User: The target is a DUF1902 domain-containing protein from an unclassified Candidatus Omnitrophota organism, and the starting design is a 94-residue minibinder.

Target: MGDKGGFMKIGGKSVTIFKMKNRKGYAAICDDHLTEGITQNQAIDRMEKAVNRTMKKLLRQKKN

Starting design: DDEEEFDMDLDSEDSVDVLINFAEHLKDEAKEVRKKAKKKDDELIELLDRLEKIASKLEKIAKRARKGEKYDKEELREYASALIIFPQVLAALQ

Backbone model:
Amino acid sequence: MGDKGGFMKIGGKSVTIFKMKNRKGYAAICDDHLTEGITQNQAIDRMEKAVNRTMKKLLRQKKN
Amino acid sequence: DDEEEFDMDLDSEDSVDVLINFAEHLKDEAKEVRKKAKKKDDELIELLDRLEKIASKLEKIAKRARKGEKYDKEELREYASALIIFPQVLAALQ
């Protein structure tokens, strides 16, 4: 929230988003996933896809 | 070859630069939180000290991996996973 773009949740999991210093763009980190993008939104969108993909795999293993 | 995949594993060579930036980012955040902790908040200071120690260790491992030196992949993942929860904790304490 402070000076670095924000802090949010995806699927109930905390996601840290920050602007990188020695590398152009933004990064997002959540659980075992790490994404980056030229914009903050791009990094977030990519993280959302990664988390959703993992959730789909877990649901398949768990249920049937 | 299956779905769109733009993410990196925490312990992959591709993640190393981002992990270094993450560790530096968190150390900067800890410094700012430490400035705001004017009162005798010993529990917060201890958490910040632990955060900085973990971040420094992660940074060392990631830099060795970037150089192509041998490193413990499980250790890298363990330190990265430990750091992931701290931004949430720091935000809650502010």
């Amino acid at each position: 929230m402070g000076d670095k773009g924000g802090f949010m949740k995806i699927g109930g999991k905390s996601v840290t988003i920050f602007k990188m210093k020695n590398r152009k763009g933004y990064a997002a980190i959540c659980d075992d996933h790490l994404t980056e993008g030229i914009t903050q939104n791009q990094a977030i969108d990519r993280m959302e896809k990664a988390v959703n993909r993992t959730m789909k795999k877990l649901l398949r293993q768990k249920k049937n | 070859d299956d779905e769109e995949e733009f993410d990196m594993d925490l312990d992959s060579e591709d993640s190393v630069d981002v992990l270094i930036n993450f560790a530096e980012h968190l150390k900067d955040e800890a410094k700012e939180v430490r400035k705001k902790a004017k009162k005798k908040d010993d529990e917060l200071i201890e958490l910040l000290d632990r955060l900085e120690k973990i971040a420094s260790k992660l940074e060392k491992i990631a830099k060795r991996a970037r150089k192509g030196e041998k490193y413990d992949k499980e250790e890298l993942r363990e330190y990265a996973s430990a750091l992931i929860i701290f931004p949430q904790v720091l935000a809650a304490l502010q």

What does the site look like?

Expert: The target offers hydrophobic side chains on and near its strands (F18, M20, I29, L34), a loop carrying K21, N22 and R23, and a helix bearing R46, K49 and R53. The binder meets them with its acidic N-terminal loop and its first and third helices. All structures and outcomes here come from prediction, and none is measured in an assay.

User: The first trial is E4I, in the binder's loop. E4 only grazes target R53. What happens?

Expert: The variant is inferior to the starting design by the score. It has no reliable pose, so its contacts cannot be read. Losing a negative charge near the target's basic helix may be the cause.

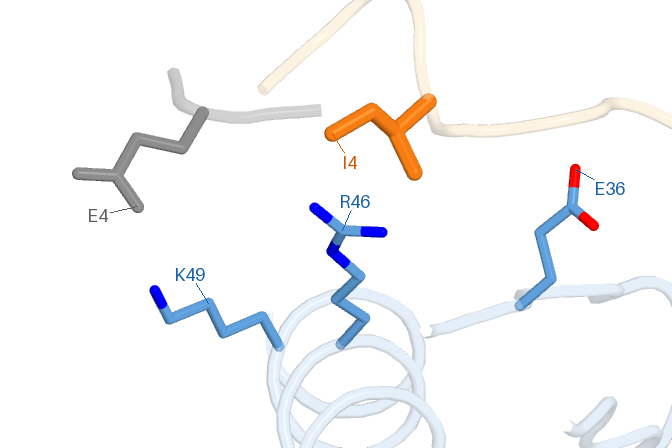
E4I laid onto the earlier pose near target E36, R46 and K49, with the old side chain gray, the new one orange and target residues blue. Only one of the repeated predictions is pictured each time, with dashes for its possible hydrogen bonds; some don't hold up in repeat predictions, and the text doesn't count them.

User: What about L10R? This loop leucine rests against target D32 and L34.

Expert: Expect a weaker binder than the start. Again the prediction settles on no trustworthy pose. Arginine might pair with target D32, but it is probably a poor substitute for leucine against target L34.

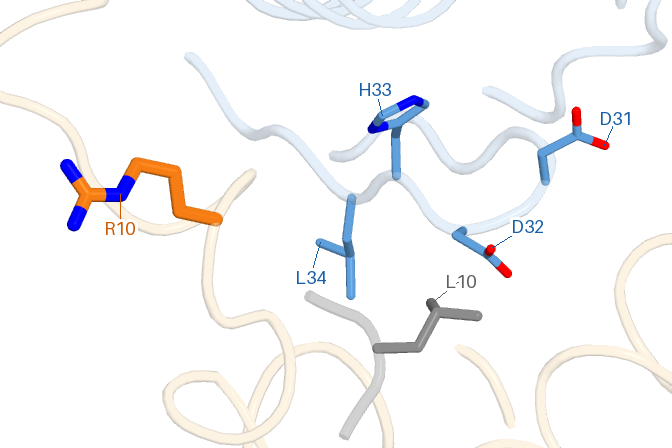
L10R laid onto the earlier pose, beside target D31, D32, H33 and L34.

User: Next, F6G, D7E and N21E come together. In the loop, F6 lies against target R46, while D7 hydrogen-bonds to target H33, touches A50 and forms a salt bridge with R53. In helix 1, N21 touches target M20 and hydrogen-bonds to the backbone of K21 and N22.

Expert: This design is expected to be a stronger binder and becomes the current lead. G6 forms a backbone-to-backbone hydrogen bond with target E36. E7 keeps the aspartate's contacts and adds target T35. E21 keeps the asparagine's and also touches target F18, N22 and R23. Binder E5 gains a salt bridge with target R46. Glycine may let the loop settle along the target strand while the glutamates reach farther, but no single mutation can take the credit.

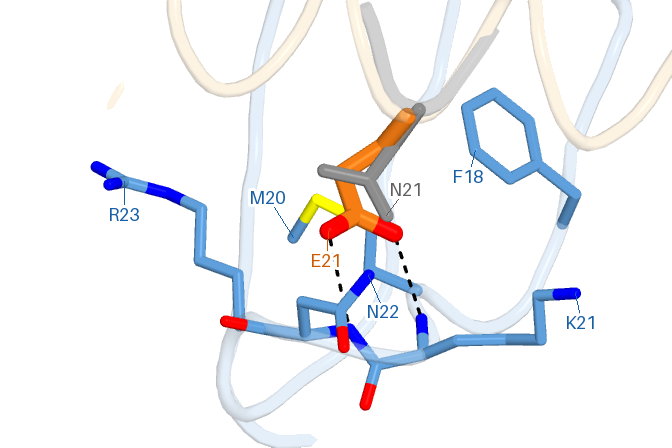
N21E among target F18, M20, K21, N22 and R23.

User: How does Q88A fare? Q88, in helix 3, sits against target S14.

Expert: It is level with the current lead by the score and is not kept. A88 touches target F7 instead, and binder E21 loses contact with target R23. The glutamine seems dispensable.

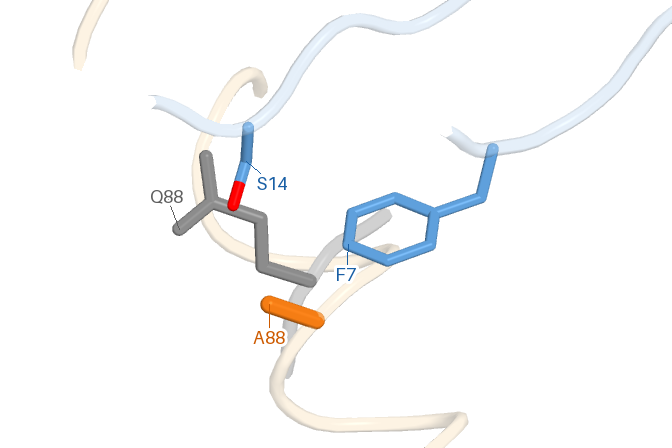
Q88A with target F7 and S14.

User: And F22V, in helix 1, where the ring lies on target F18 and I29?

Expert: By the score it is superior, so V22 joins the current lead. Valine touches the same target residues. Binder M8 gains target T35 and binder I84 gains target D32, while a few contacts disappear, including binder E5's salt bridge. A smaller hydrophobic side chain may let the surrounding surfaces fit more comfortably.

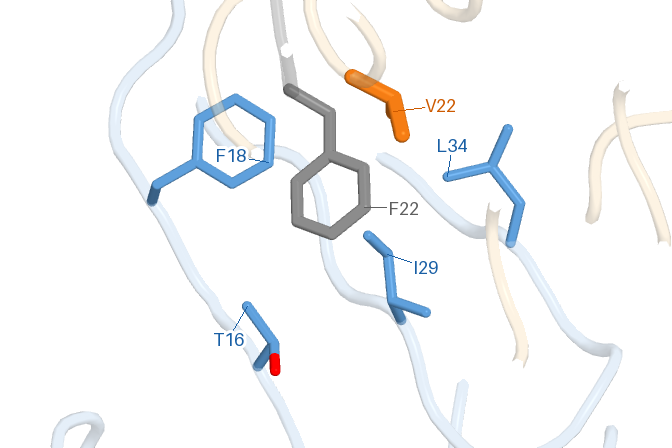
F22V facing target T16, F18, I29 and L34.

User: Now M8H. This loop methionine pairs its backbone with target L34 and contacts L34, T35 and E36.

Expert: The score is essentially unchanged, and M8 stays. Histidine preserves the backbone bond and the contact with target L34, and hydrogen-bonds to target E36. That suggests the backbone pairing matters more than which of these side chains is present.

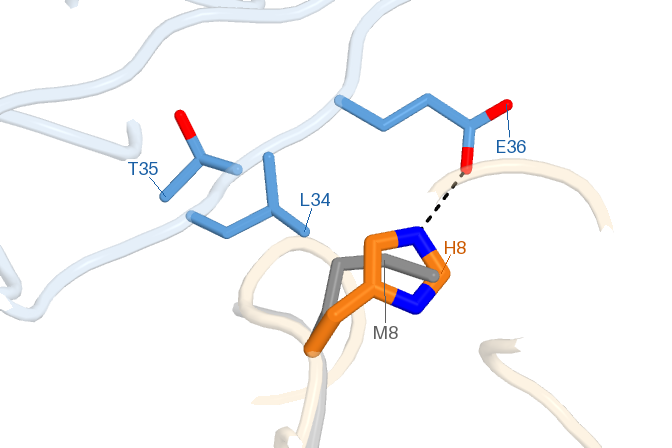
M8H alongside target L34, T35 and E36.

User: What do D2T, E4R and L10G do together? In the loop, D2 touches target R53, E4 brushes it, and L10 rests on target L34.

Expert: They give what is expected to be a weaker binder, and are dropped. The pose shifts, and none of the new residues holds a steady contact. Binder E7 loses its hydrogen bond to target H33, and binder M8 its backbone bond to target L34. Less negative charge and the missing leucine could both loosen the loop, consistent with the earlier trials at positions 4 and 10.

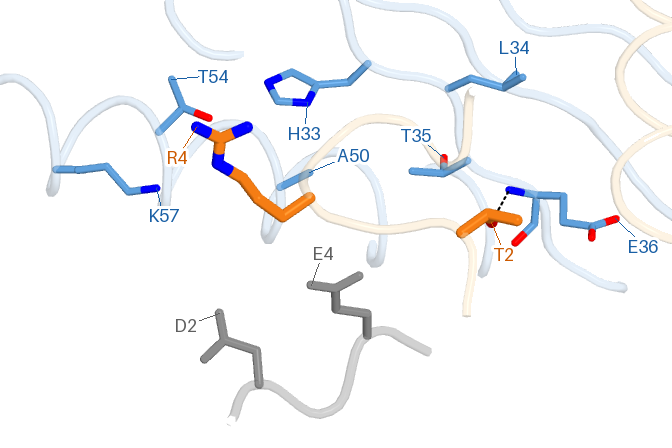
D2T and E4R, with the old binder laid onto the new pose, near target H33, L34, T35, E36, A50, T54 and K57.

User: Take H25F, in helix 1. H25 leans on target F18.

Expert: Predicted binding is about the same, so the current lead stands. F25 touches target T16 as well as F18. Either ring appears to serve here.

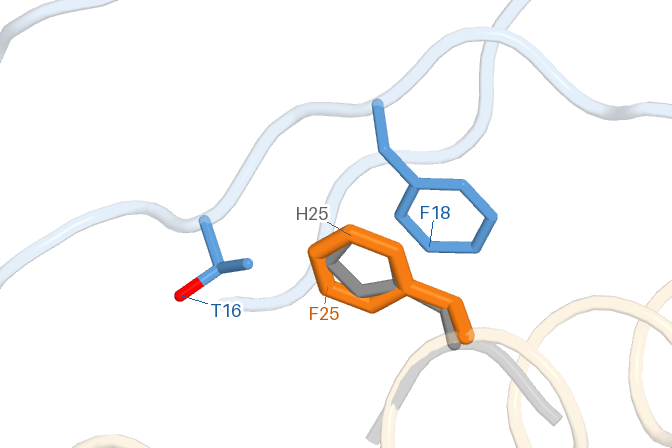
H25F next to target T16 and F18.

User: What comes of I84P? I84, in helix 3, contacts target D32 and H33.

Expert: The variant is far inferior by the score and is set aside. P84 touches target D31 instead, and binder V22 loses target I29, although some contacts form elsewhere. Proline lacks the backbone NH that a helix needs, so it may distort helix 3 as well as removing the isoleucine's packing.

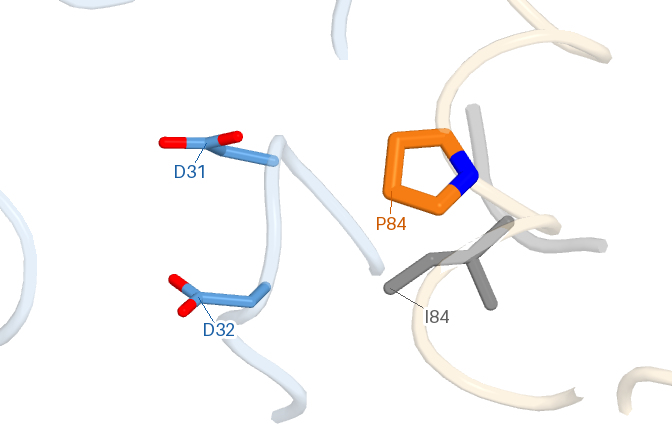
I84P, with the old binder laid onto the new pose, beside target D31 and D32.

User: And L19E, where the helix 1 leucine touches target L34?

Expert: It ties with the current lead by the score, and L19 remains. E19 hardly reaches target L34. The leucine's contact is probably peripheral, since a charged replacement is tolerated.

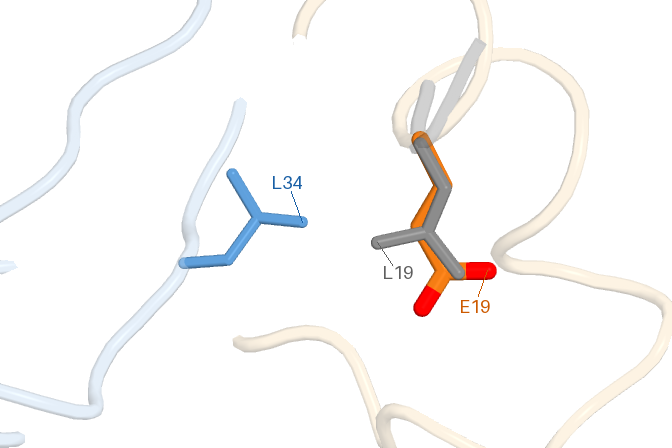
L19E near target L34.

User: Another trial combines E4R, L26R and I84R. E4 grazes target R53, L26 in helix 1 just reaches target I29, and I84 lies against target D32 and H33.

Expert: The combination is expected to be a weaker binder and is not carried forward. R4 puts positive charge against target R53, R26 hydrogen-bonds to target T16, and R84 moves to target D31. Binder E7 loses its bond to target H33. Charge repulsion and the loss of isoleucine are both plausible causes, but the trial cannot separate the mutations.

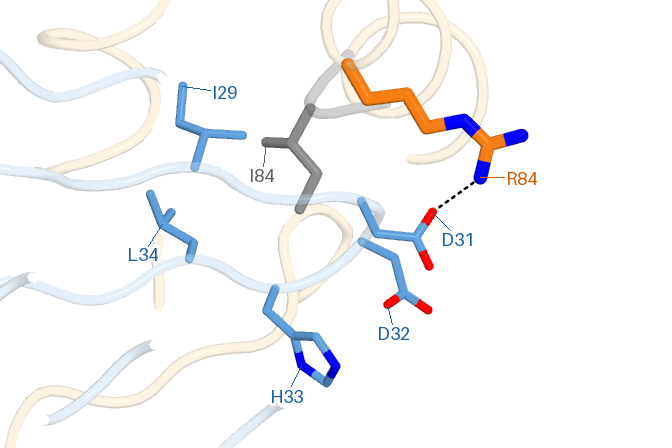
I84R with target I29, D31, D32, H33 and L34.

User: How about D17E? D17, in helix 1, forms a salt bridge with target R23.

Expert: There is no real change in the score, so D17 stays. E17 touches target R23 without the salt bridge, while binder E21 gains target F18 and binder P87 gains target I29. Either the bridge contributes little or these gains offset it.

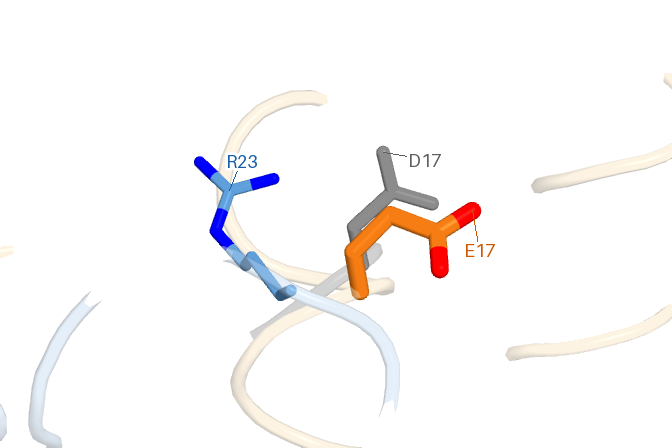
D17E beside target R23.

User: Consider E3Q, E7D and E21R together. E3 skims target R53. E7 bonds to target H33 and R53 and touches A50. E21 contacts target M20 and N22 and bonds to the backbone of K21 and N22.

Expert: This set is inferior by the score and is discarded. The binder takes a different pose, with no steady contact from any of the new residues. Aspartate at position 7 makes its bonds in the starting design, so suspicion falls more on R21, which cannot accept hydrogen bonds through its side chain and brings positive charge toward a basic loop. That remains an inference.

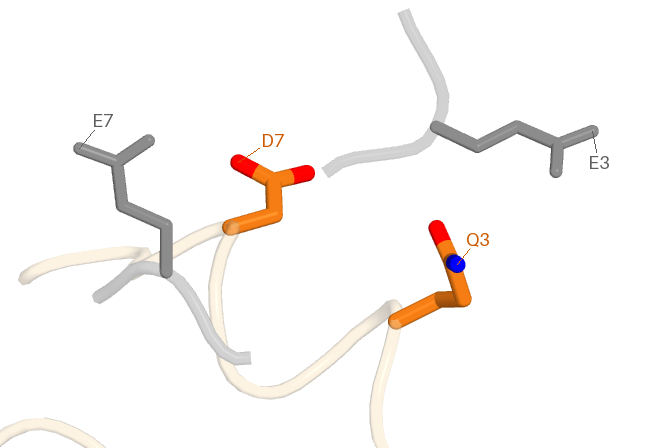
E7D and E3Q, with the old binder laid onto the new pose and no target residue close enough to draw.

User: What about E21V alone, replacing that same glutamate on the target's M20, K21 and N22?

Expert: A weaker binder is expected, so E21 stays. Valine keeps only target M20, while binder V18 loses target L34 and binder V22 loses target I29. Asparagine and glutamate can both accept hydrogen bonds from the target's backbone, which probably helps seat helix 1. Valine cannot.

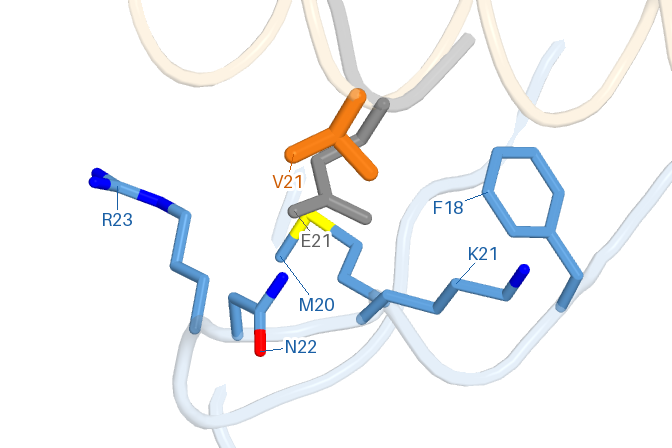
E21V among target F18, M20, K21, N22 and R23.

User: And D14R? D14, in helix 1, has no consistent contact with the target.

Expert: The score holds about steady, and the mutation is not kept. R14 makes no lasting contact either, so the charge reversal is probably too far from the target to matter.

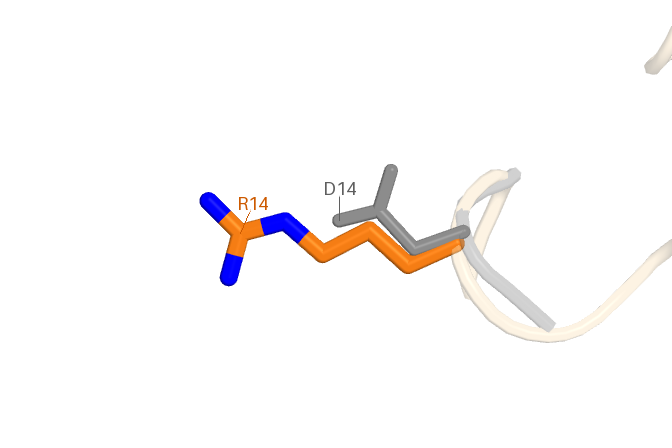
D14R, with no target residue close enough to draw.

User: What does E3L do? This loop glutamate makes only glancing contact with target R53.

Expert: It is superior by the score and becomes the current lead. L3 also hardly touches target R53, so its own contacts do not explain the gain. Nearby, binder D2 trades packing against target R53 for a backbone hydrogen bond, and binder E4 gains target K49 and A50. The loop may simply settle better against the helix.

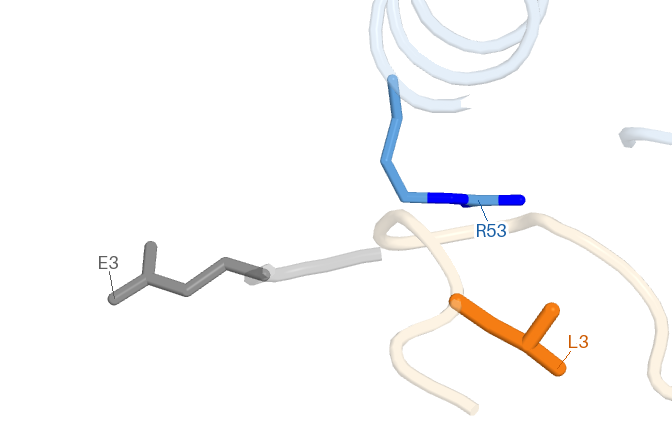
E3L near target R53.

User: Which design is best overall?

Expert: The one carrying E3L, F6G, D7E, N21E and F22V. It is expected to be a much stronger binder than the start, and its interface is predicted with confidence.

Final design: DDLEEGEMDLDSEDSVDVLIEVAEHLKDEAKEVRKKAKKKDDELIELLDRLEKIASKLEKIAKRARKGEKYDKEELREYASALIIFPQVLAALQ

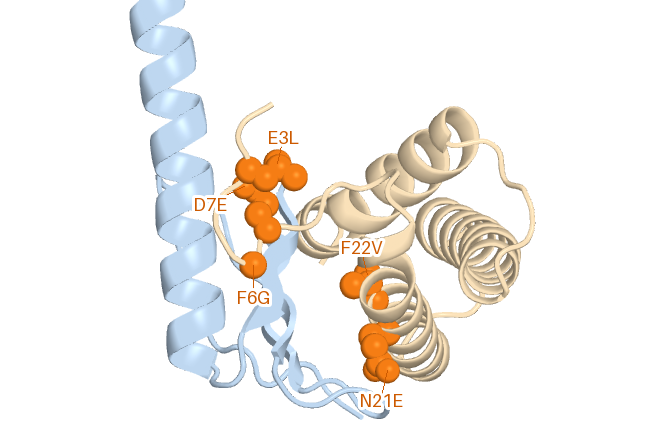
The whole final complex, with the target pale blue, the binder pale orange and side chains that differ from the start as orange spheres.

User: So what does this target want from a binder?

Expert: The predictions favor a loop whose backbone pairs with the target strand, through binder G6 to target E36 and binder M8 to target L34. Acidic side chains at binder positions 4, 5 and 7 complement target R46 and R53, with E7 also bonding to target H33. Leucine suits binder position 10, against target L34, and is preferred to glutamate at position 3.

In helix 1, they favor a hydrogen-bond acceptor such as glutamate at position 21, facing the backbone of target K21 and N22, and a small hydrophobic residue at position 22, against target F18 and I29. In helix 3, isoleucine is the best residue tried at position 84. Binder positions 8, 14, 17, 19, 25 and 88 tolerate the replacements tried.

The predictions argue against proline at binder position 84, arginine at 10, and hydrophobic replacements such as isoleucine at 4 or valine at 21. Arginine at 4, 21 or 84 also looks unfavorable, though that evidence comes only from combined mutations.